# A helical minibinder against bis(5'-nucleosyl)-tetraphosphatase

The starting design is a 64-residue minibinder with four helices, three of which rest against the symmetrical bis(5'-nucleosyl)-tetraphosphatase from Bacillales. All structures here are computer models, and all binding effects are predicted from them rather than measured.

Target sequence: MNLDILKQATKNELPTSRWEHTLRVLDTAIDLIQDRQIDLLSIQVAAVLHDFCKFWPDEELKKWISKYELPRELLHYHKEIWHAPVGAEVARIKWGITDEAILNAIRYHTTGRPEMTEIEKIIFVADYIEPGRKFPDVEEVRKTAETHLDGAVAQSLRNTISFLESRNQMVYPLTLQAYGYYKHCLG

Starting design: GLTRREVLEWLKYFTDKEAVEKMQDFLGKDGLNYDVKNMKDLRRAVKELPQKDVEALLLFLYFR

Predicted starting complex, target first:
Amino acid sequence: MNLDILKQATKNELPTSRWEHTLRVLDTAIDLIQDRQIDLLSIQVAAVLHDFCKFWPDEELKKWISKYELPRELLHYHKEIWHAPVGAEVARIKWGITDEAILNAIRYHTTGRPEMTEIEKIIFVADYIEPGRKFPDVEEVRKTAETHLDGAVAQSLRNTISFLESRNQMVYPLTLQAYGYYKHCLG
Amino acid sequence: GLTRREVLEWLKYFTDKEAVEKMQDFLGKDGLNYDVKNMKDLRRAVKELPQKDVEALLLFLYFR
Repeated sequence: MNLDILKQATKNELPTSRWEHTLRVLDTAIDLIQDRQIDLLSIQVAAVLHDFCKFWPDEELKKWISKYELPRELLHYHKEIWHAPVGAEVARIKWGITDEAILNAIRYHTTGRPEMTEIEKIIFVADYIEPGRKFPDVEEVRKTAETHLDGAVAQSLRNTISFLESRNQMVYPLTLQAYGYYKHCLG
Repeated sequence: GLTRREVLEWLKYFTDKEAVEKMQDFLGKDGLNYDVKNMKDLRRAVKELPQKDVEALLLFLYFR
């Protein structure tokens, strides 16, 4: 697996501003490793690929959801959650990635899930707190992430659910389940 | 309405150049045929977009 090839391929799929976001997520995810026993390459690959499909046309994302038997329930929720599970399948099929730790970090990076691995939590939080994200509620999550990764996960989920509900958007059930699992970490 | 005002408030967290780029990215992704080159074009597009597209834009800005 060659990280430079994956970087160039992802850069080619994204507008410049989204590629710059990807680089900030990568740097942020590496910083979140701290003293954890985590394979650096796995973090790098997951971060580089997490938004690979973000700018695919809606019809292409729908086609992959149908063809690869991804949960059709996704289509009933806001489309900002479609690219993550599609991206995991693209990583598996086009890039030959078989490491489920990497694939699940891509697959669940927008919705979360209960009992995320350390790699999954790192990618999830890095996507939320990277320096380009300047919304008022993000600073609390950044501070928490310095010392309490699970707390940062819980705060990110709470903020996302609150935002969606205030806009009368349905929250994907897995995100609600993730919050149920992590909400005790709010403190 | 309120959604359009909220979009403009969220765009304040970006420089004018960044805001225009994000709008171009959004419009290009959905195949919407608005030519946005500056903030004047951007504000006009926010006023003219159908409500469902403005709601989609708000989510796009939040989820990046």

Binder helix 4 lays L58, L59, F60, Y62 and F63 across a target surface that includes F55, H78, T160, F163 and L164. From helix 1, W10, Y13 and F14 gather around target F135, while E6 forms a salt bridge with target R167. Helix 2 is more polar: its D25 hydrogen-bonds to target S17, and its K29 and D30 pair with target D58 and K79, respectively.

Each candidate is built on the current lead, the best design so far, and compared with it.

## Helix 4 and the C-terminus

For the F63H variant, binding to the target probably deteriorates. Binder F63, at the end of helix 4, nestles among target H78, E80, T110, T160 and L164. Histidine keeps only H78 and E80. Its ring is smaller and more polar, so it seems to fill this site less well than phenylalanine does. F63 stays.

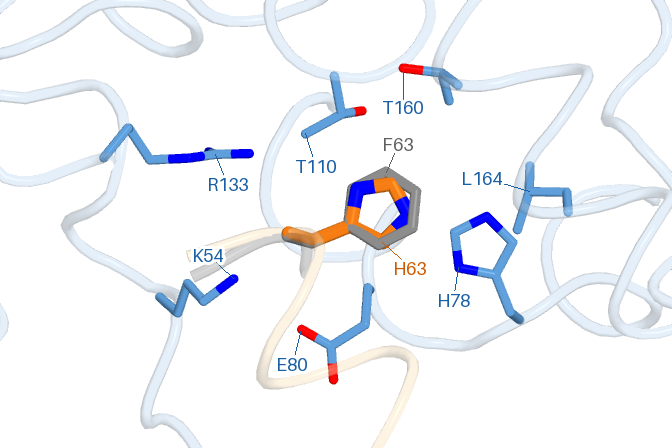
F63H beside target H78, E80, T110, T160 and L164, with the old side chain gray, the new one orange and target residues blue. Dashes in these pictures mark polar contacts in a single prediction; the discussion ignores those that don't recur across predictions.

Introducing Y62I is predicted to lower binding. Binder Y62, also on helix 4, hydrogen-bonds to target Y128, makes a backbone hydrogen bond to target R133, and leans on target F135, T160 and F163. Isoleucine retains only the F163 contact, and nearby binder L58 loses touch with target F163 and R167. A short, branched side chain apparently cannot span the space that the ring occupies, and the change is dropped.

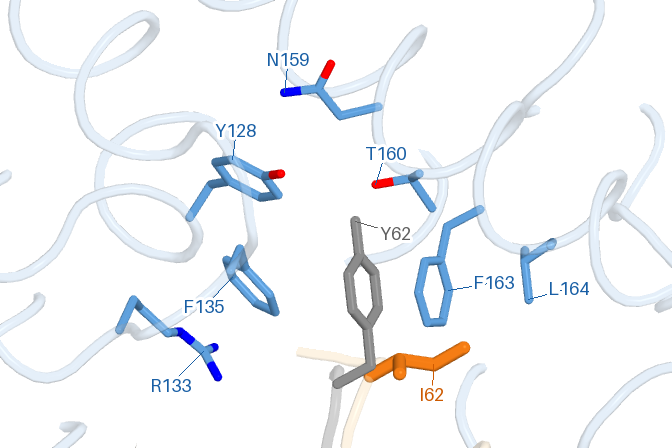
Y62I among target Y128, R133, F135, T160 and F163.

R64G is likely an improvement. The binder's terminal arginine lies against target H21 and R133, with its backbone hydrogen-bonded to target R18. Glycine gives up the side-chain contacts but keeps the backbone bond. A plausible reason for the gain is that it removes a positive charge from between target arginines. Other contacts shift both ways: binder Y62, for example, gains a hydrogen bond to the backbone of target T160, while binder T3 loses its bond to target R167. This candidate becomes the current lead.

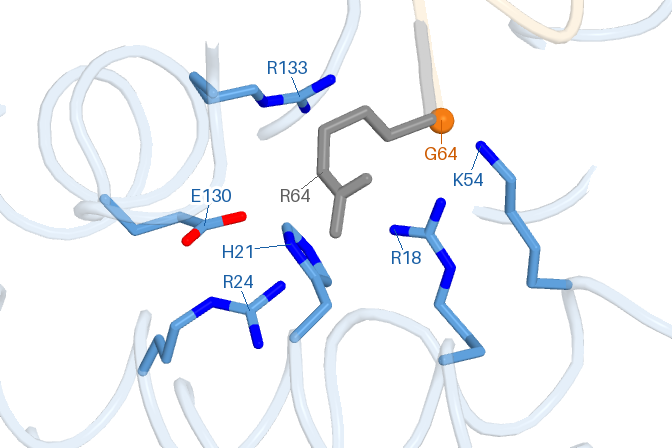
R64G with target R18, H21 and R133.

## The N-terminus and helices 1 and 2

What L2I produces in the model is tighter binding. Binder L2, in the opening loop, has no lasting contact with the target, whereas isoleucine settles against target R167 and Q169. The two side chains are the same size and both nonpolar, so shape is the likelier explanation. The gain comes even though binder L59 loses target L164 and Q169, and binder Y62 loses its new bond to target T160. L2I is carried forward.

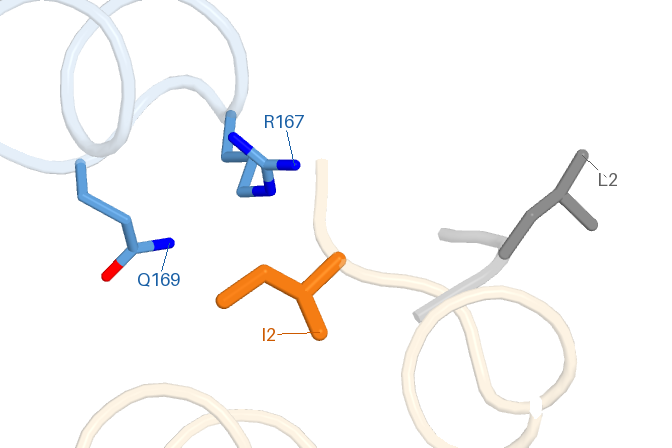
L2I near target R167 and Q169, with the old binder laid onto the new pose.

Scoring of E6D+D30N places its predicted binding above that of the current lead. On helix 1, the shorter D6 gives up the salt bridge to target R167 and only grazes that residue. On helix 2, D30 pairs with target K79 but also sits near the like charge of target D58. Neutral N30 holds K79 through a hydrogen bond without that repulsion. Binder Y62 also regains its bond to the target T160 backbone. Charge relief is a reasonable explanation, but neither change is tested alone, so the credit belongs to the pair. Both join the current lead.

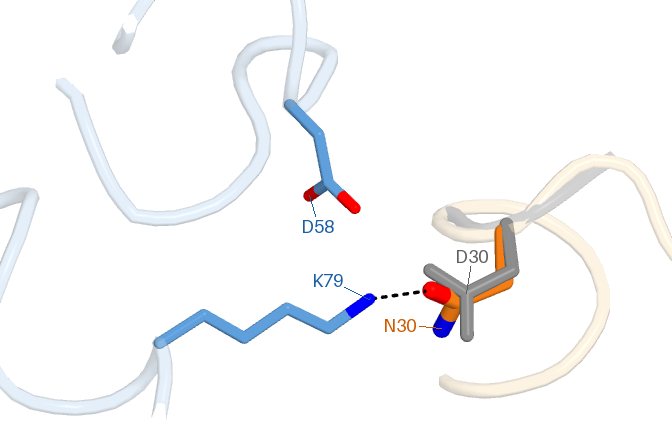
D30N with target D58 and K79.

So here's the deal with the Y13F variant: it is expected to bind the target about the same. At this helix 1 position, either ring rests on target K134, F135 and P136. The tyrosine hydroxyl therefore appears to add little, and the current lead keeps Y13.

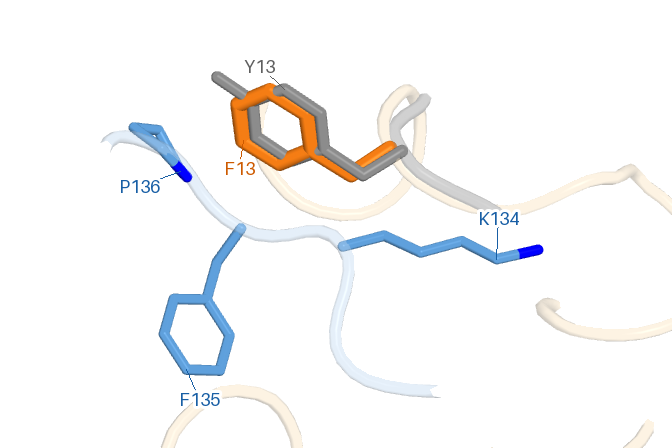
Y13F against target K134, F135 and P136.

## Around target F163 and R167

For Y62I, now made on the updated lead, binding probably deteriorates again. The binder's tyrosine here hydrogen-bonds to target Y128 and T160 and, through its backbone, to target R133. Isoleucine touches target F135 and F163 but makes none of those bonds. Binder W10 also loses target F163, and binder F63 loses target T110. New contacts elsewhere, such as binder F60 with target E80, evidently do not compensate, so Y62 stays.

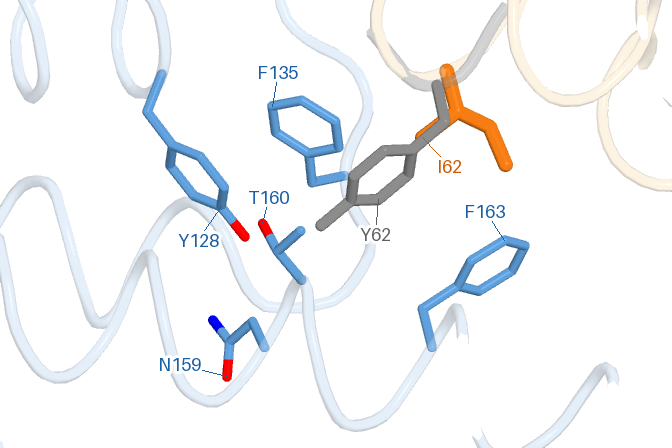
Y62I with target Y128, F135, T160 and F163.

Introducing G1M should leave predicted binding intact. Binder G1 only brushes target R167 and N168. With methionine, a backbone-to-backbone hydrogen bond forms with R167, while binder Y62 loses its bond to the target T160 backbone. The new bond makes no direct use of the methionine side chain, and the change is not kept.

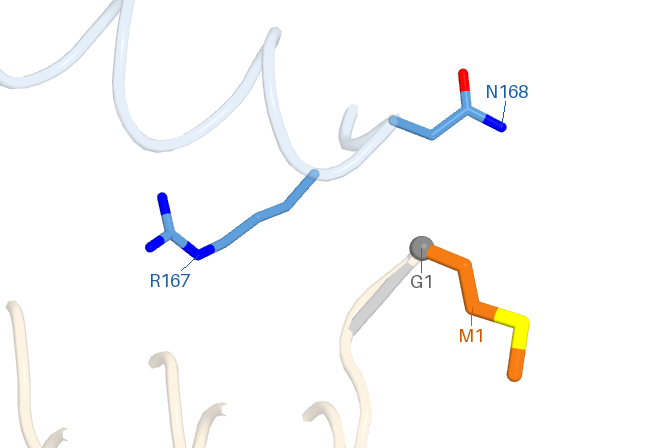
G1M beside target R167 and N168.

## Across helices 2, 3 and 4

K29Y+Y62L is likely a large setback. On helix 2, tyrosine at position 29 keeps the contact with target F55 and adds hydrogen bonds to target K79 and E80, but forfeits the lysine's salt bridge to target D58. On helix 4, leucine at position 62 touches only target F163, and all the hydrogen bonds of Y62 disappear. This candidate alone cannot divide the blame between its changes, and neither is kept.

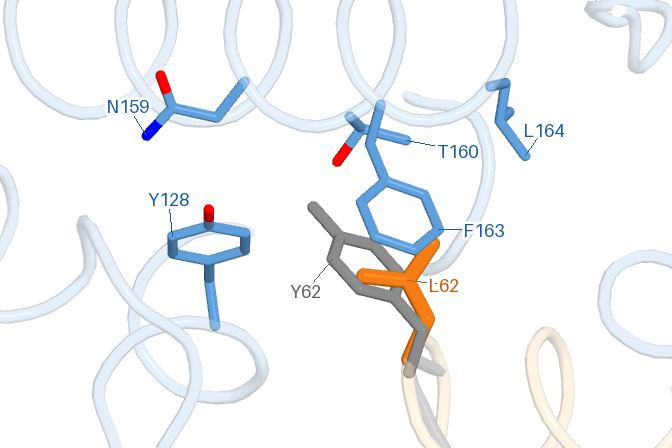
Y62L among target Y128, T160, F163 and L164.

What E48Q produces, by prediction, is essentially unaltered binding. Binder position 48 lies on helix 3, where neither glutamate nor glutamine makes a stable contact with the target. Removing a charge away from the interface would be expected to matter little. E48 remains.

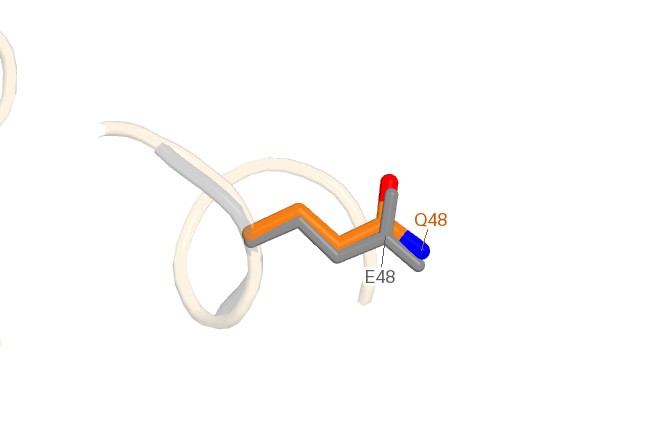
E48Q, with no target residue close enough to be drawn.

Scoring of D6H+L59K puts its predicted binding far below that of the current lead. Histidine on helix 1 skims target R167, much as aspartate does. On helix 4, L59 touches target H78, and lysine keeps that contact while reaching target F163 and hydrogen-bonding to target Q169. Binder T3 and E55 gain polar contacts with target R167, but binder I2 loses both R167 and Q169.

The contacts alone do not explain so large a drop. One possibility is the cost of stripping water from a charged lysine in a partly nonpolar site, though neither change is isolated. Both are dropped.

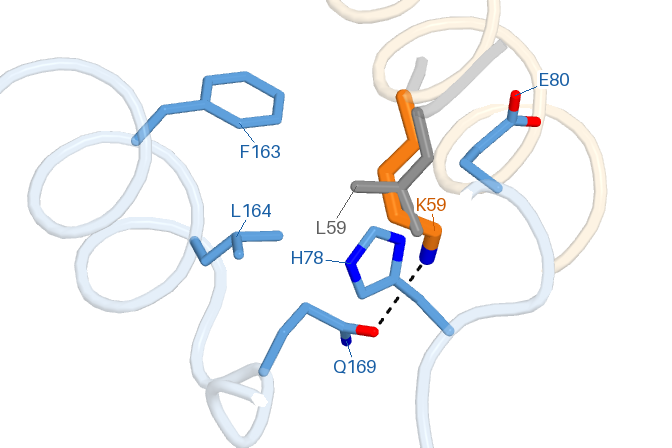
L59K with target H78, F163 and Q169.

Here's the deal with the L58A+F60N variant: it is predicted to bind far worse. Both changes remove nonpolar bulk from helix 4. Binder L58 rests on target F163, which alanine hardly reaches. Binder F60 meets target F55, whereas asparagine leaves that ring and hydrogen-bonds to target E80. Binder Y62 also loses its hydrogen bonds to target T160, and binder E18 its salt bridge to target K134. The new polar contacts probably cannot repay the lost hydrophobic packing, although each change's share is unknown. The current lead stands.

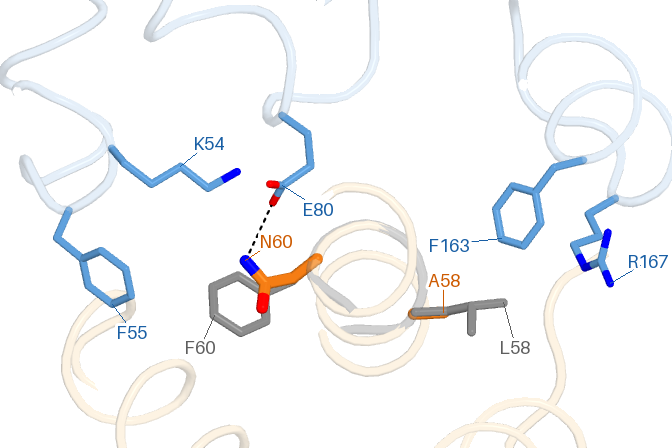
L58A+F60N with target F55, E80, F163 and R167.

## Near the two ends of the chain

For the G1H variant, binding probably persists unchanged. Like methionine, histidine replaces the glancing contact of binder G1 with a backbone-to-backbone hydrogen bond to target R167, while binder Y62 loses its bond to the target T160 backbone. Quite different side chains thus give the same picture, and G1 stays.

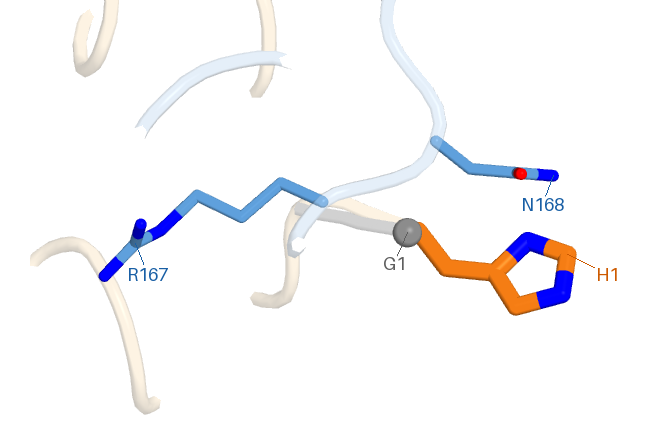
G1H beside target R167 and N168.

Introducing Y62L alone is expected to lower binding. Leucine keeps target F163 but loses the tyrosine's links to target Y128, R133 and T160. Leucine generally suits a helix better than isoleucine does, yet both fall short, which points to the missing ring more than to helix stability. The drop is smaller than for K29Y+Y62L, suggesting that K29Y adds a cost of its own in that pair. Y62 is retained.

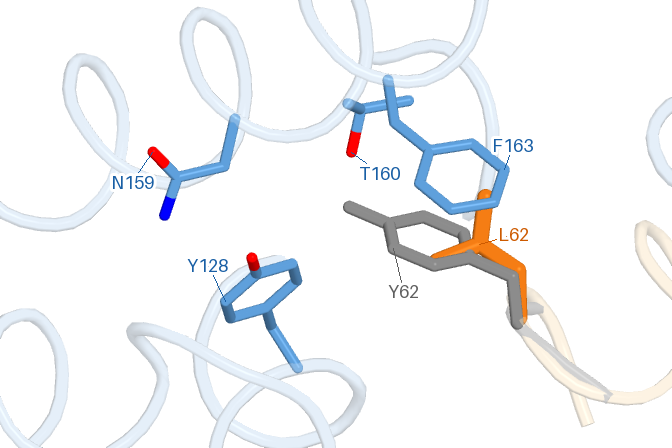
Y62L with target Y128, N159, T160 and F163.

Y62F is likely a wash. Phenylalanine loses every hydrogen bond that binder Y62 makes to the target, but it still lies against both target T160 and F163. Isoleucine and leucine lose those same bonds and the T160 packing as well. Taken together, the variants suggest that the fit of the aromatic ring matters more here than the hydrogen bonds. With no predicted gain, the current lead keeps tyrosine.

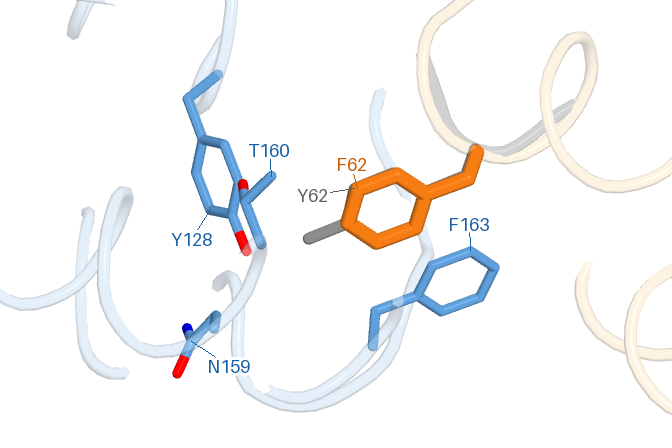
Y62F with target Y128, N159, T160 and F163.

What G1E produces in the model is about the same binding. The binder's first residue again gains the backbone hydrogen bond to target R167, this time with no loss elsewhere, but the glutamate forms no salt bridge with that arginine. The extra backbone bond seems to be worth little, perhaps because a chain end is mobile and exposed to water. The change is not kept.

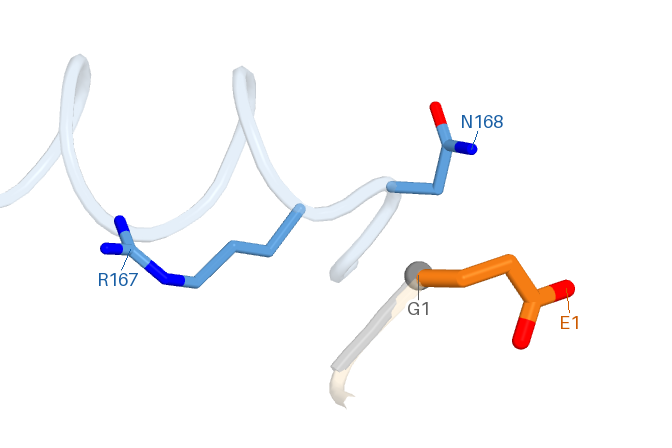
G1E beside target R167 and N168.

## Helix 2 near target S17

Scoring of E21Y places it level with the current lead in predicted binding. Binder E21 makes only a faint contact with target S17, and tyrosine finds no consistent partner. A large ring presumably offers nothing without a surface to rest on, and E21 stays.

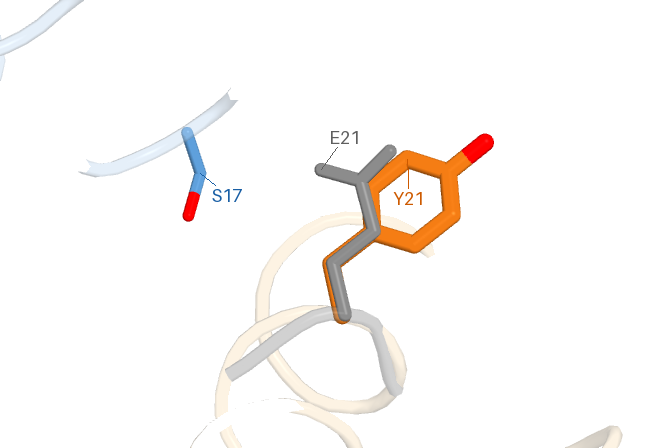
E21Y near target S17.

## The interface as a whole

The best design overall is L2I+E6D+D30N+R64G. It is predicted to bind far better than the starting design, and its interface is modelled with confidence.

Final design: GITRRDVLEWLKYFTDKEAVEKMQDFLGKNGLNYDVKNMKDLRRAVKELPQKDVEALLLFLYFG

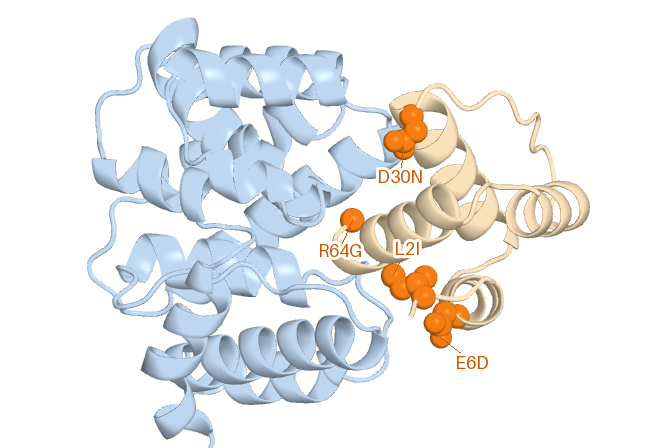
The whole final complex, with the target pale blue, the binder pale orange and the side chains that differ from the start as orange spheres.

The predictions favor a binder anchored by a nonpolar face on helix 4. Position 62 calls for an aromatic ring, either tyrosine or phenylalanine, against target T160 and F163, and position 63 prefers phenylalanine to histidine. Binder L58, L59 and F60 are best left hydrophobic, though that evidence comes from paired changes. On helix 1, W10 and Y13 cover target F135, with phenylalanine serving equally well at position 13.

Around this core, the predictions favor isoleucine at binder position 2, against target R167 and Q169, and glycine over arginine at position 64, beside target R18. They also favor neutral N30 near target D58 and K79, in combination with binder D6, and appear to favor keeping binder K29 paired with D58. Binder positions 1, 21 and 48 are indifferent to the changes tried.

The models argue against replacing the ring at position 62 with a branched aliphatic side chain, trading helix 4's hydrophobic packing for polar contacts, and placing a positive side chain among the target's arginines at the binder's C-terminus.